The target was a DUF5335 family protein from Alteromonadaceae.

Target sequence: MTTHKIEKKHWQDYFDGLSKQFSGRRIEIEVDSLQIGSQVVAKSILLTGIMFDSKDNSLEIITPDLVHTIKDPDSIYVDVDNGILKHIAIKSDETGGEQIIKFIPPLSLTFIK

Starting minibinder sequence: EEDFDFEFENEEEAKKKVLELWEELREFKERGGSEEIFFYLVFQIYRFAKKYLPSDEARELYKEFMREEFR

Co-folded model of the target and the binder:
Amino acid sequence: MTTHKIEKKHWQDYFDGLSKQFSGRRIEIEVDSLQIGSQVVAKSILLTGIMFDSKDNSLEIITPDLVHTIKDPDSIYVDVDNGILKHIAIKSDETGGEQIIKFIPPLSLTFIK
Amino acid sequence: EEDFDFEFENEEEAKKKVLELWEELREFKERGGSEEIFFYLVFQIYRFAKKYLPSDEARELYKEFMREEFR
Repeated sequence: MTTHKIEKKHWQDYFDGLSKQFSGRRIEIEVDSLQIGSQVVAKSILLTGIMFDSKDNSLEIITPDLVHTIKDPDSIYVDVDNGILKHIAIKSDETGGEQIIKFIPPLSLTFIK
Repeated sequence: EEDFDFEFENEEEAKKKVLELWEELREFKERGGSEEIFFYLVFQIYRFAKKYLPSDEARELYKEFMREEFR
């Protein structure tokens, strides 16, 4: 289990740099909070991409059906084990909790060791 | 790649280019273009739109394109 915090100054470059590897993958989006517990809000959907928009201070999870926007993320963690990305966890004050993007299946990365 | 950096004189010129890119991508898919390349280009066109257009407009154009492609 290898969870890494991505420093905010690297968010845009991190996701832009992995865009080729994210596009067309399947993901699950889970929202966790003390108030609602763990809820799967998107199950096995296609991922168009993930980007951090510095103008809006927002992380966007782009899918064919919707653009899921996480405004003002506080921290972003990635679970990468031997170059295999399992999930991305985003904490945000706007959501009052944590949102988890799980790759289905876990994604083998070529640019992260 | 179709989504290189451009210099535009105004927002309307940028919107016209974004619409052109979406249409070109639609034609690419209709001609049997690779699904892997298709999704990558979808992301790149969206990223381009977000760079030069208001976020709400970029999202609306994206949603319109995807609605047409999958329905």

All structures and binding outcomes described here were predicted by computation, and none was measured.

The first design made the changes Y40F, F43Y, K50L and R59N in the starting binder, which served as the parent. Tyr40 had rested on the target's Ser19 and Lys20, and Phe43 had covered target Ser19, Thr48 through Met51, and Ile62. Lys50 had formed salt bridges with target Asp53, Asp56 and Glu60, and Arg59 had also paired with Glu60. The variant was predicted to bind less strongly than the parent and was set aside. Tyr43 hydrogen-bonded to target Asp16 but left Thr48, Ile50 and Ile62, while Phe40 made no lasting contact. Leu50 and Asn59 still reached the target but had no charge to offer, so lost salt bridges and reduced packing probably both contributed.

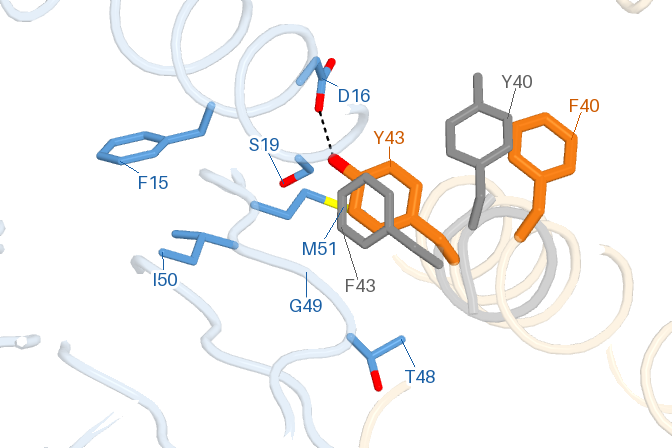
F43Y and Y40F, with old side chains in gray, new ones in orange and target residues, including Asp16, Ser19 and Met51, in blue. Only one of the repeated predictions is pictured each time, with dashes for its possible hydrogen bonds; the text follows the consensus of the predictions, so the two can differ.

Design 2 combined Y40F, Y62K and M66I. Tyr40 had touched target Ser19 and Lys20, and Met66 target Pro64. Tyr62 had hydrogen-bonded to the target's Thr48 and Thr63 backbone while lying against Ile62 and Val67. The computed effect on binding was strongly unfavorable. The binder could no longer be placed reliably, leaving no contacts to examine. A flexible, charged lysine is a poor substitute for a ring that both packs and hydrogen-bonds, which made Y62K the leading suspect.

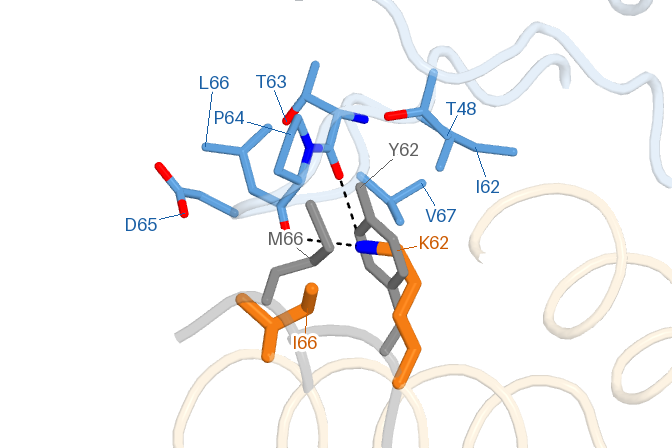
Y62K and M66I, with target Thr48 and Ile62 through Val67.

Design 3 carried V42I, Y46K and L53A. Val42 had sat on target Thr48, and Leu53 had grazed target Lys55. Tyr46 had lain over target Met51 and Ile62, with a hydrogen bond to Glu60. These changes greatly weakened predicted binding, and no dependable complex emerged. Lysine could in principle pair with Glu60, but would probably cover the neighboring nonpolar surface less well than tyrosine.

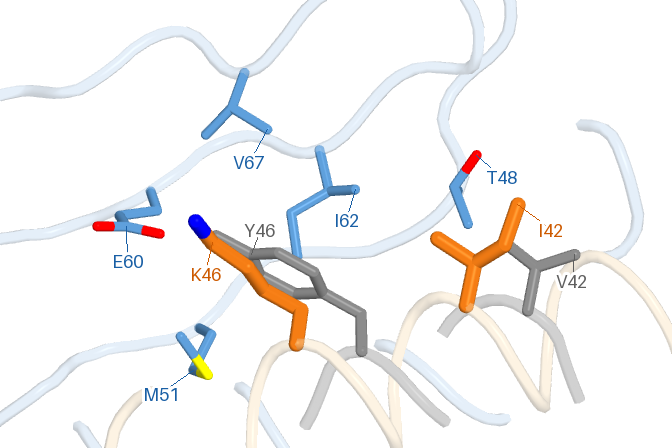
Y46K and V42I, with target Thr48, Met51, Glu60 and Ile62.

Design 4 introduced F39L, V42A and Y52N, all in the binder's second helix. Phe39 had leaned on target Ser23 and Gly24, Val42 had met target Thr48, and Tyr52 had made no consistent contact. Predicted affinity rose sharply, and this design became the parent. Leu39 lightly brushed target Ser23, Gly24, Leu46 through Thr48, and Pro64, and Ala42 only just reached Thr48. New packing appeared elsewhere: Tyr40 on target Ser23, Tyr46 on target Glu60 and Phe70 on target Leu46. The smaller side chains may have let the helices settle more snugly, although no single change could be credited.

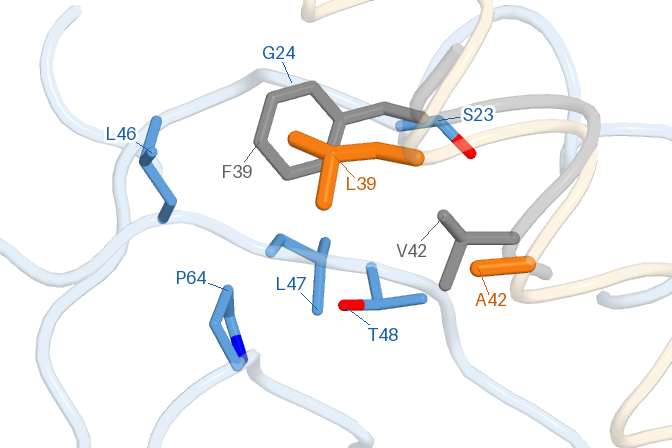
F39L and V42A, with target Ser23, Gly24, Leu46, Thr48 and Pro64.

Design 5 applied E36S, I37G and K63L to the new parent. Glu36 had skimmed target Ser23, Ile37 had no regular partner, and Lys63 had rested on target Val67. After these changes, expected affinity was level with that of the parent, which was retained. Leu63 lay against target Leu66, but Tyr40 lost target Ser23 and Arg59 lost its salt bridge to target Glu60. Small gains and losses may have cancelled.

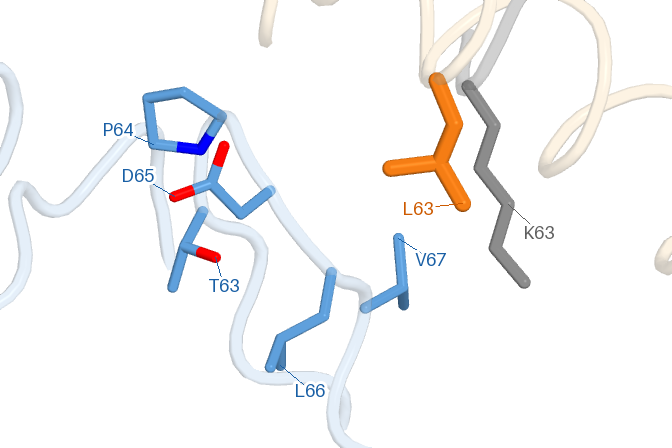
K63L, with target Thr63 through Val67.

Design 6 comprised L39V, S55A, Y62H and F70L. Leu39 had made only glancing contacts, and Ser55 had hydrogen-bonded to target Asp56. Tyr62 had linked target Thr48 and Thr63, and Phe70 had covered target Leu46 and Pro64. In the prediction, this variant bound far less strongly than the parent. Val39 packed against target Ser23, Gly24 and Thr48, but Ala55 lost contact and Leu70 kept only Pro64. His62 preserved the hydrogen bond to Thr48 while losing target Thr63 and Val67. Shortening several contacting side chains along the third helix probably loosened its hold.

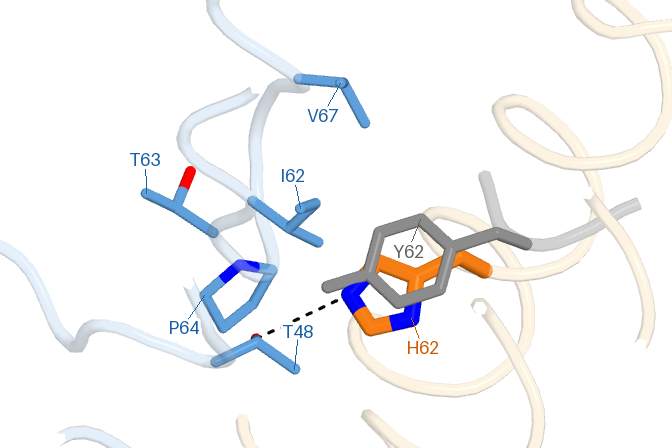
Y62H, with target Thr48, Ile62, Thr63 and Val67.

Design 7 brought together A42R, Y46F, R59E and Y62L. Ala42 had sat just within reach of target Thr48, Tyr46 and Arg59 had both bonded to target Glu60, and Tyr62 had bonded to target Thr48 and Thr63. The modelled effect was highly unfavorable for binding, with no trustworthy placement of the binder. Plausible causes included the loss of both tyrosine hydroxyls, a negative charge facing Glu60, and a bulky arginine crowding Thr48.

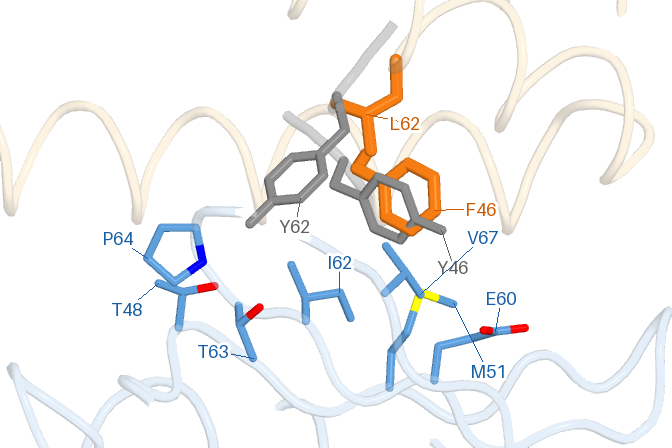
Y46F and Y62L, with target Thr48, Met51, Glu60, Ile62 and Thr63.

Design 8 made D5E and S34D in the binder's loops and E64D and E69Q in its third helix. None of the original residues had steadily touched the target. The changes left predicted binding essentially as it was and were not kept. The replacements also stayed clear of the target, which likely explained the tolerance.

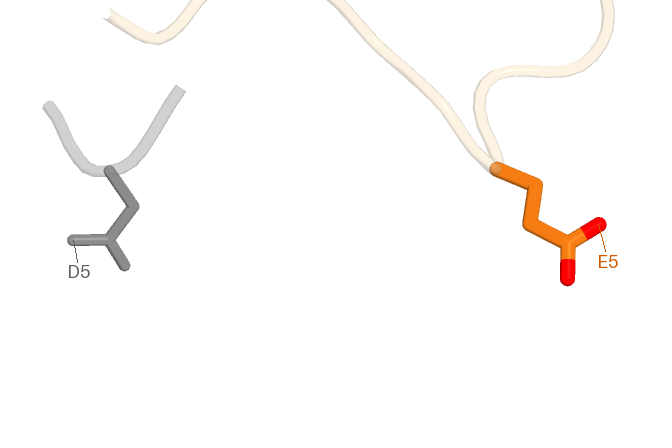
D5E, with the old binder laid onto the new pose and no target residue near enough to draw.

Design 9 contained E35V, L39M and M66I. Glu35 had grazed target Leu46, Leu39 had loosely touched the surface around target Ser23 and Thr48, and Met66 had rested on target Pro64. Computed affinity went down. Val35 made no stable contact, Met39 packed against target Ser23, Gly24, Thr48 and Pro64, and Ile66 still met Pro64. These contacts did not readily explain the loss, since position 39 was now more fully engaged than before.

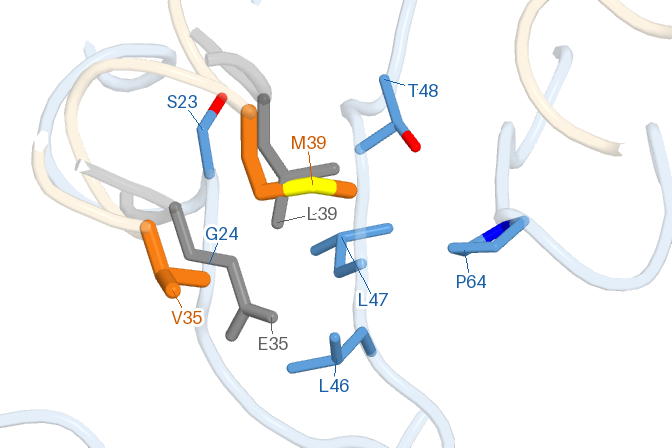
L39M and E35V, with target Ser23, Gly24, Leu46, Thr48 and Pro64.

Design 10 altered the second helix with A42K, F43L, Y46Q and K50Q. Ala42 had bordered target Thr48, the rings of Phe43 and Tyr46 had shared target Met51 and Ile62, and Lys50 had engaged the target's acidic cluster of Asp53, Asp56 and Glu60. Afterward the binder showed a large predicted loss in affinity, and its position on the target was uncertain. Removing both rings along with the charge at position 50 probably stripped away too much of the interface.

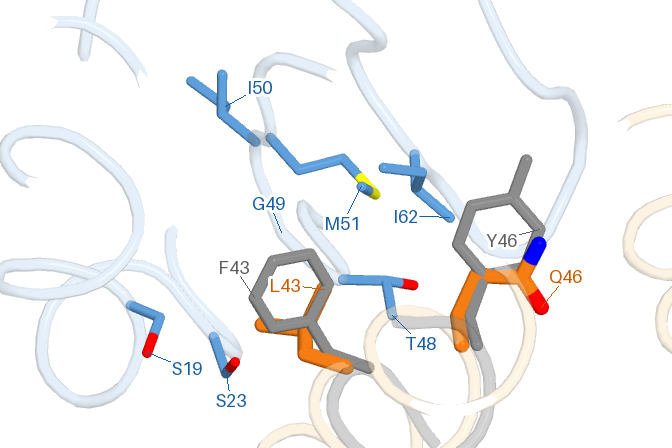
F43L and Y46Q, with the variant laid onto the earlier design's pose beside target Ser19, Thr48 through Met51, and Ile62.

Design 11 carried L39Y, F43L, R47L and Y62F. Leu39 had made light contacts, while Phe43 had spanned target Ser19, Thr48 through Met51, and Ile62. Arg47 had paired with target Asp16, and Tyr62 had hydrogen-bonded to target Thr48 and Thr63. The variant appeared, by computation, to bind much less strongly than the parent. Tyr39 rested on target Ser23 and Gly24, but Leu43 reached only target Gly49 and Leu47 only target Met51. Phe62 kept the tyrosine's packing without its hydrogen bonds. That suggested a role for the hydroxyl, though the shrunken footprint at position 43 could have mattered as much.

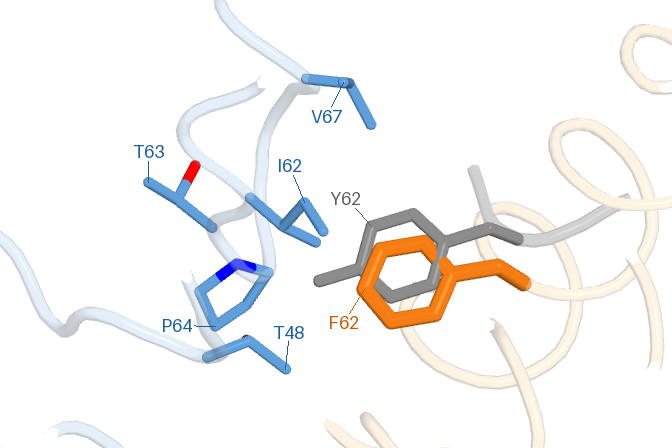
Y62F, with target Thr48, Ile62, Thr63 and Val67.

Design 12 introduced E36L, Y40K and F43V. Glu36 had brushed target Ser23, Tyr40 had covered target Ser19, Lys20 and Ser23, and Phe43 had stretched from the target's helix to its strands. The predicted effect on binding was very unfavorable. Leu36 packed against Ser23, but Lys40 scarcely reached Lys20, and Val43 held only target Thr48 and Gly49. The unchanged Tyr62 also lost its hold on Thr48, suggesting that removing rings from one binder helix disturbed the seating of its neighbor.

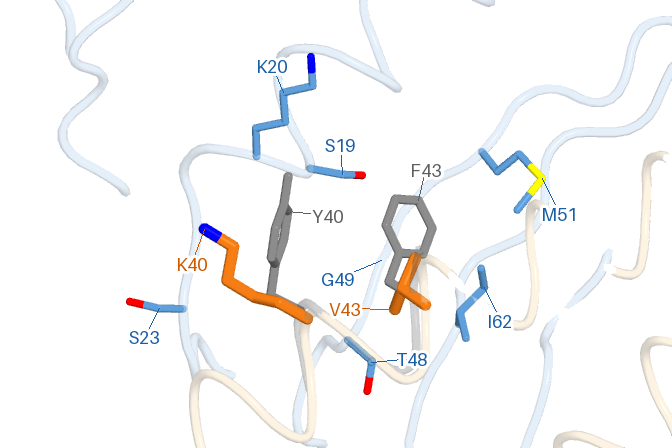
F43V and Y40K, with target Ser19, Lys20, Ser23, Thr48 and Gly49.

Design 13 combined Y46E, R47K and K50E. Tyr46 had hydrogen-bonded to target Glu60, Arg47 had paired with target Asp16, and Lys50 with the acidic cluster. These changes severely weakened modelled binding, and no convincing bound arrangement was found. Both new glutamates would have faced target carboxylates, so charge repulsion was a likely cause, compounded by the missing ring.

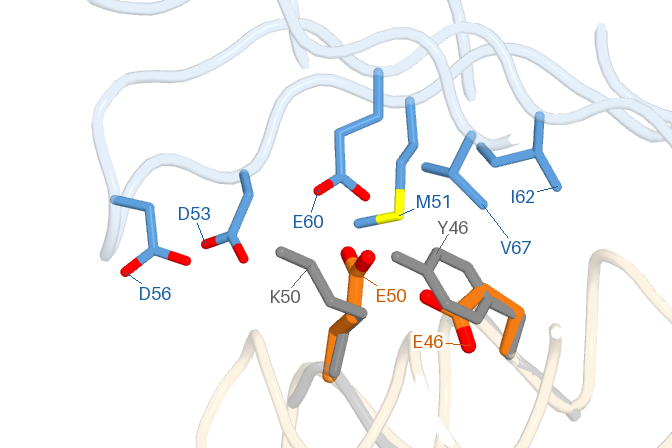
K50E and Y46E, with the variant laid onto the earlier design's pose beside target Met51, Asp53, Asp56 and Glu60.

Design 14 made the changes E35R, A42V and K51Q. The old residues had lightly touched target Leu46, Thr48 and Lys55, respectively. Predicted affinity fell. Arg35 and Gln51 kept those faint contacts, while the restored Val42 packed against Thr48. Tyr62 stopped packing there, and the contacts that Tyr40 and Tyr46 had gained in design 4 disappeared. This supported the idea that a small residue at position 42 lets its neighbors seat well, although A42V was not tested alone.

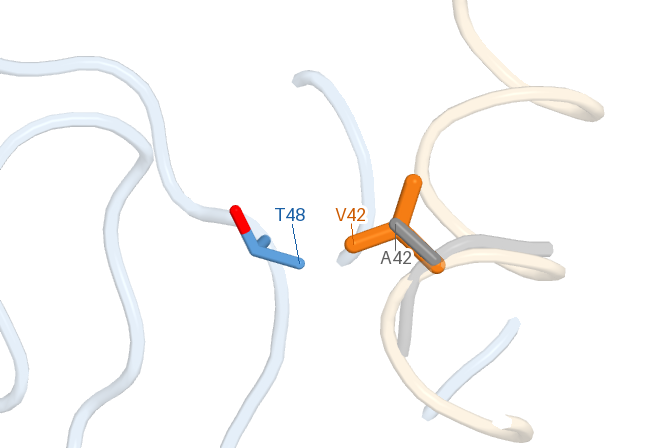
A42V, with target Thr48.

Design 15 comprised E35Q, E36D and K63A. Glu35 and Glu36 had skimmed target Leu46 and Ser23, and Lys63 had lain on target Val67. With these changes the binder was expected to match the parent in affinity, and the parent stayed. Gln35 still grazed Leu46, Asp36 formed a salt bridge with target Arg25, and Ala63 lost contact. Either the gain offset the loss or these peripheral contacts counted for little.

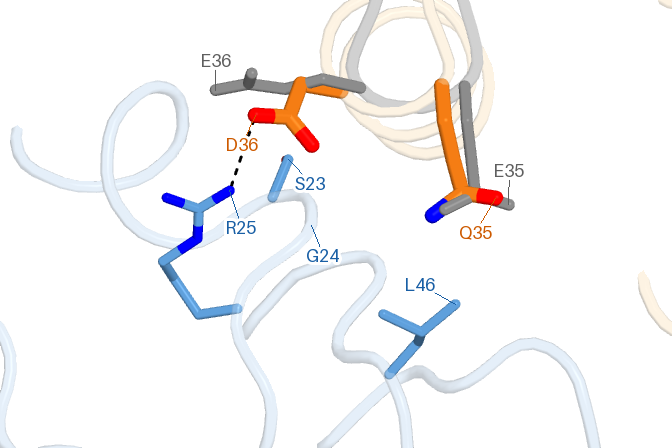
E36D and E35Q, with target Ser23, Gly24, Arg25 and Leu46.

Design 16 carried Y46W, R47L and K50T. All three old residues had touched target Met51, and each had polar partners on the target: Glu60 for Tyr46, Asp16 for Arg47 and the acidic cluster for Lys50. The variant was computed to bind less strongly than the parent. All three replacements kept Met51, and Trp46 also reached target Val67, but their predecessors' salt bridges and hydrogen bond to Glu60 were gone. Packing apparently could not compensate, even with new hydrogen bonds from Gln44 to target Ser19 and Ser55 to target Asp53.

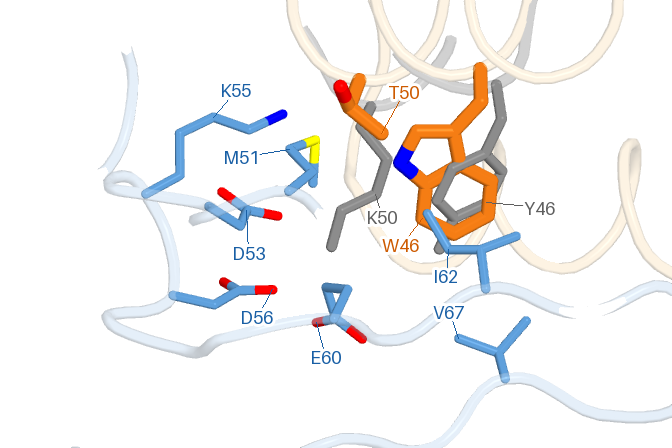
Y46W and K50T, with target Met51, Asp53, Asp56, Glu60 and Val67.

Design 17 contained F43Y, R47H, M66G and F70Q. Phe43 had covered the patch around target Gly49, Arg47 had paired with target Asp16, and Met66 and Phe70 had shared target Pro64, with Phe70 also on Leu46. The expected effect on binding was unfavorable. Tyr43 gained hydrogen bonds to target Asp16 and Ser19, and Gln70 to target Asp65. However, His47 kept only target Met51, and Gly66 hardly touched Pro64. The new bonds probably did not repay the lost salt bridge and nonpolar cover, and glycine may also have destabilized the helix.

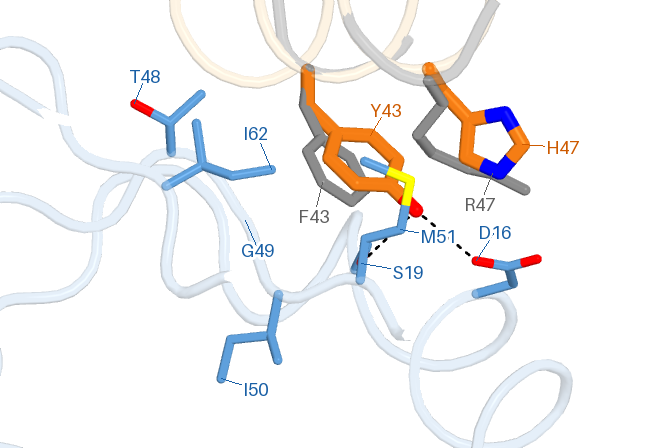
F43Y and R47H, with target Asp16, Ser19 and Thr48 through Met51.

Design 18 introduced E1N, D3E, L25A and K63L. Glu1 and Asp3, at the binder's N-terminus, and Leu25, in its first helix, had made no sustained target contact, whereas Lys63 had rested on target Val67. Predicted affinity went up, and this design became the parent. Leu63 packed against target Leu66, and the other new residues stayed off the interface. A leucine pair is chemically favorable, but the same contact had brought no net gain in design 5. Either the accompanying changes there masked a benefit, or the distant changes here helped in a way the contacts did not reveal.

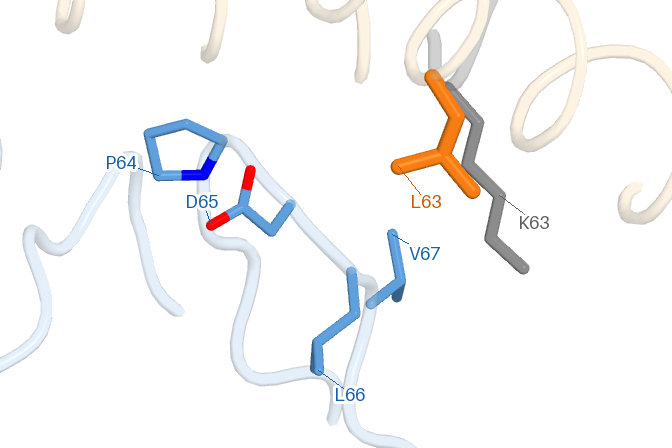
K63L, with target Pro64, Asp65, Leu66 and Val67.

Design 19 applied Q44W, F70M and R71N to that parent. Gln44 had brushed target Ser19, Phe70 had covered target Leu46 and Pro64, and Arg71 had no steady partner. After these changes, modelled affinity was on a par with the parent's, and they were not adopted. Trp44 remained marginal, Met70 kept only Pro64, and Tyr40 lost target Ser23. The Leu46 and Ser23 contacts therefore seemed dispensable in this setting.

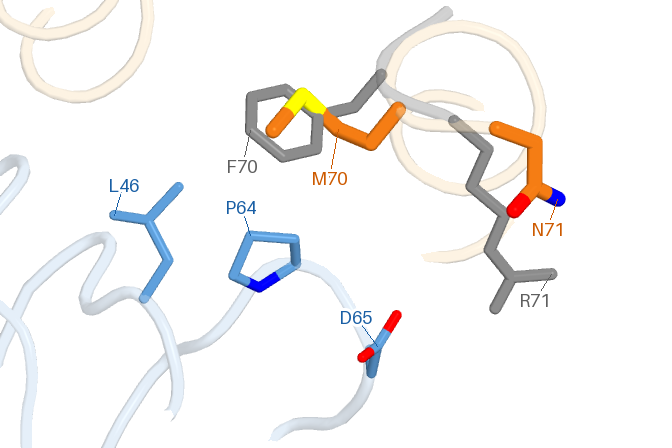
F70M and R71N, with target Leu46, Pro64 and Asp65.

Design 18 was the best overall, with a confidently modelled interface and far better predicted binding than the starting binder. It carried F39L, V42A and Y52N from design 4, plus its own E1N, D3E, L25A and K63L.

Final binder sequence: NEEFDFEFENEEEAKKKVLELWEEAREFKERGGSEEIFLYLAFQIYRFAKKNLPSDEARELYLEFMREEFR

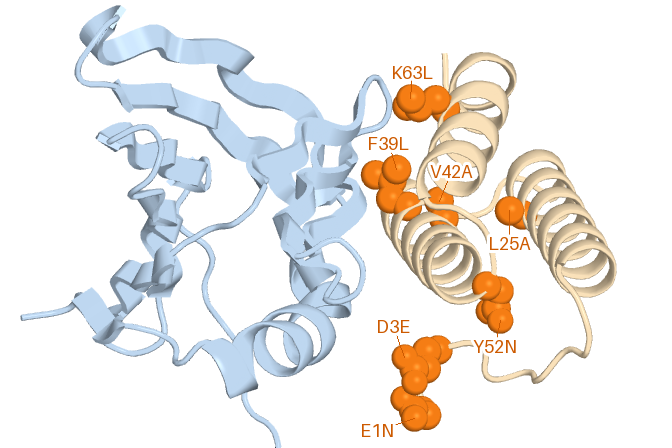
The whole final complex, with the target in pale blue, the binder in pale orange and side chains that differ from the start as orange spheres.

The predictions favored a binder with an aromatic center presented by two helices. Phe43 covered target Ser19, Thr48 through Met51, and Ile62. Tyr46 combined packing against target Met51 and Ile62 with a hydrogen bond to Glu60, Tyr62 both packed and hydrogen-bonded at target Thr48 and Thr63, and Tyr40 lay against target Ser19 and Lys20. Beside these rings the predictions favored positive charge, with Arg47 facing target Asp16 and Lys50 facing target Asp53, Asp56 and Glu60. Every design that replaced any of these six binder residues fared worse, although each included other changes, so their individual weights remained unresolved.

Around that center, the preferred arrangement had leucine at binder position 39, alanine at 42, and nonpolar side chains at 66 and 70 over target Pro64, with Leu63 against target Leu66 as a possible extra. Binder positions 36, 44 and 63 tolerated variety, and either glutamate or aspartate at 36 could pair with target Arg25. The predictions argued against acidic side chains facing the target's acidic cluster, smaller or charged replacements for the central rings, added bulk at position 42, and giving up the central salt bridges and tyrosine hydrogen bonds for packing alone.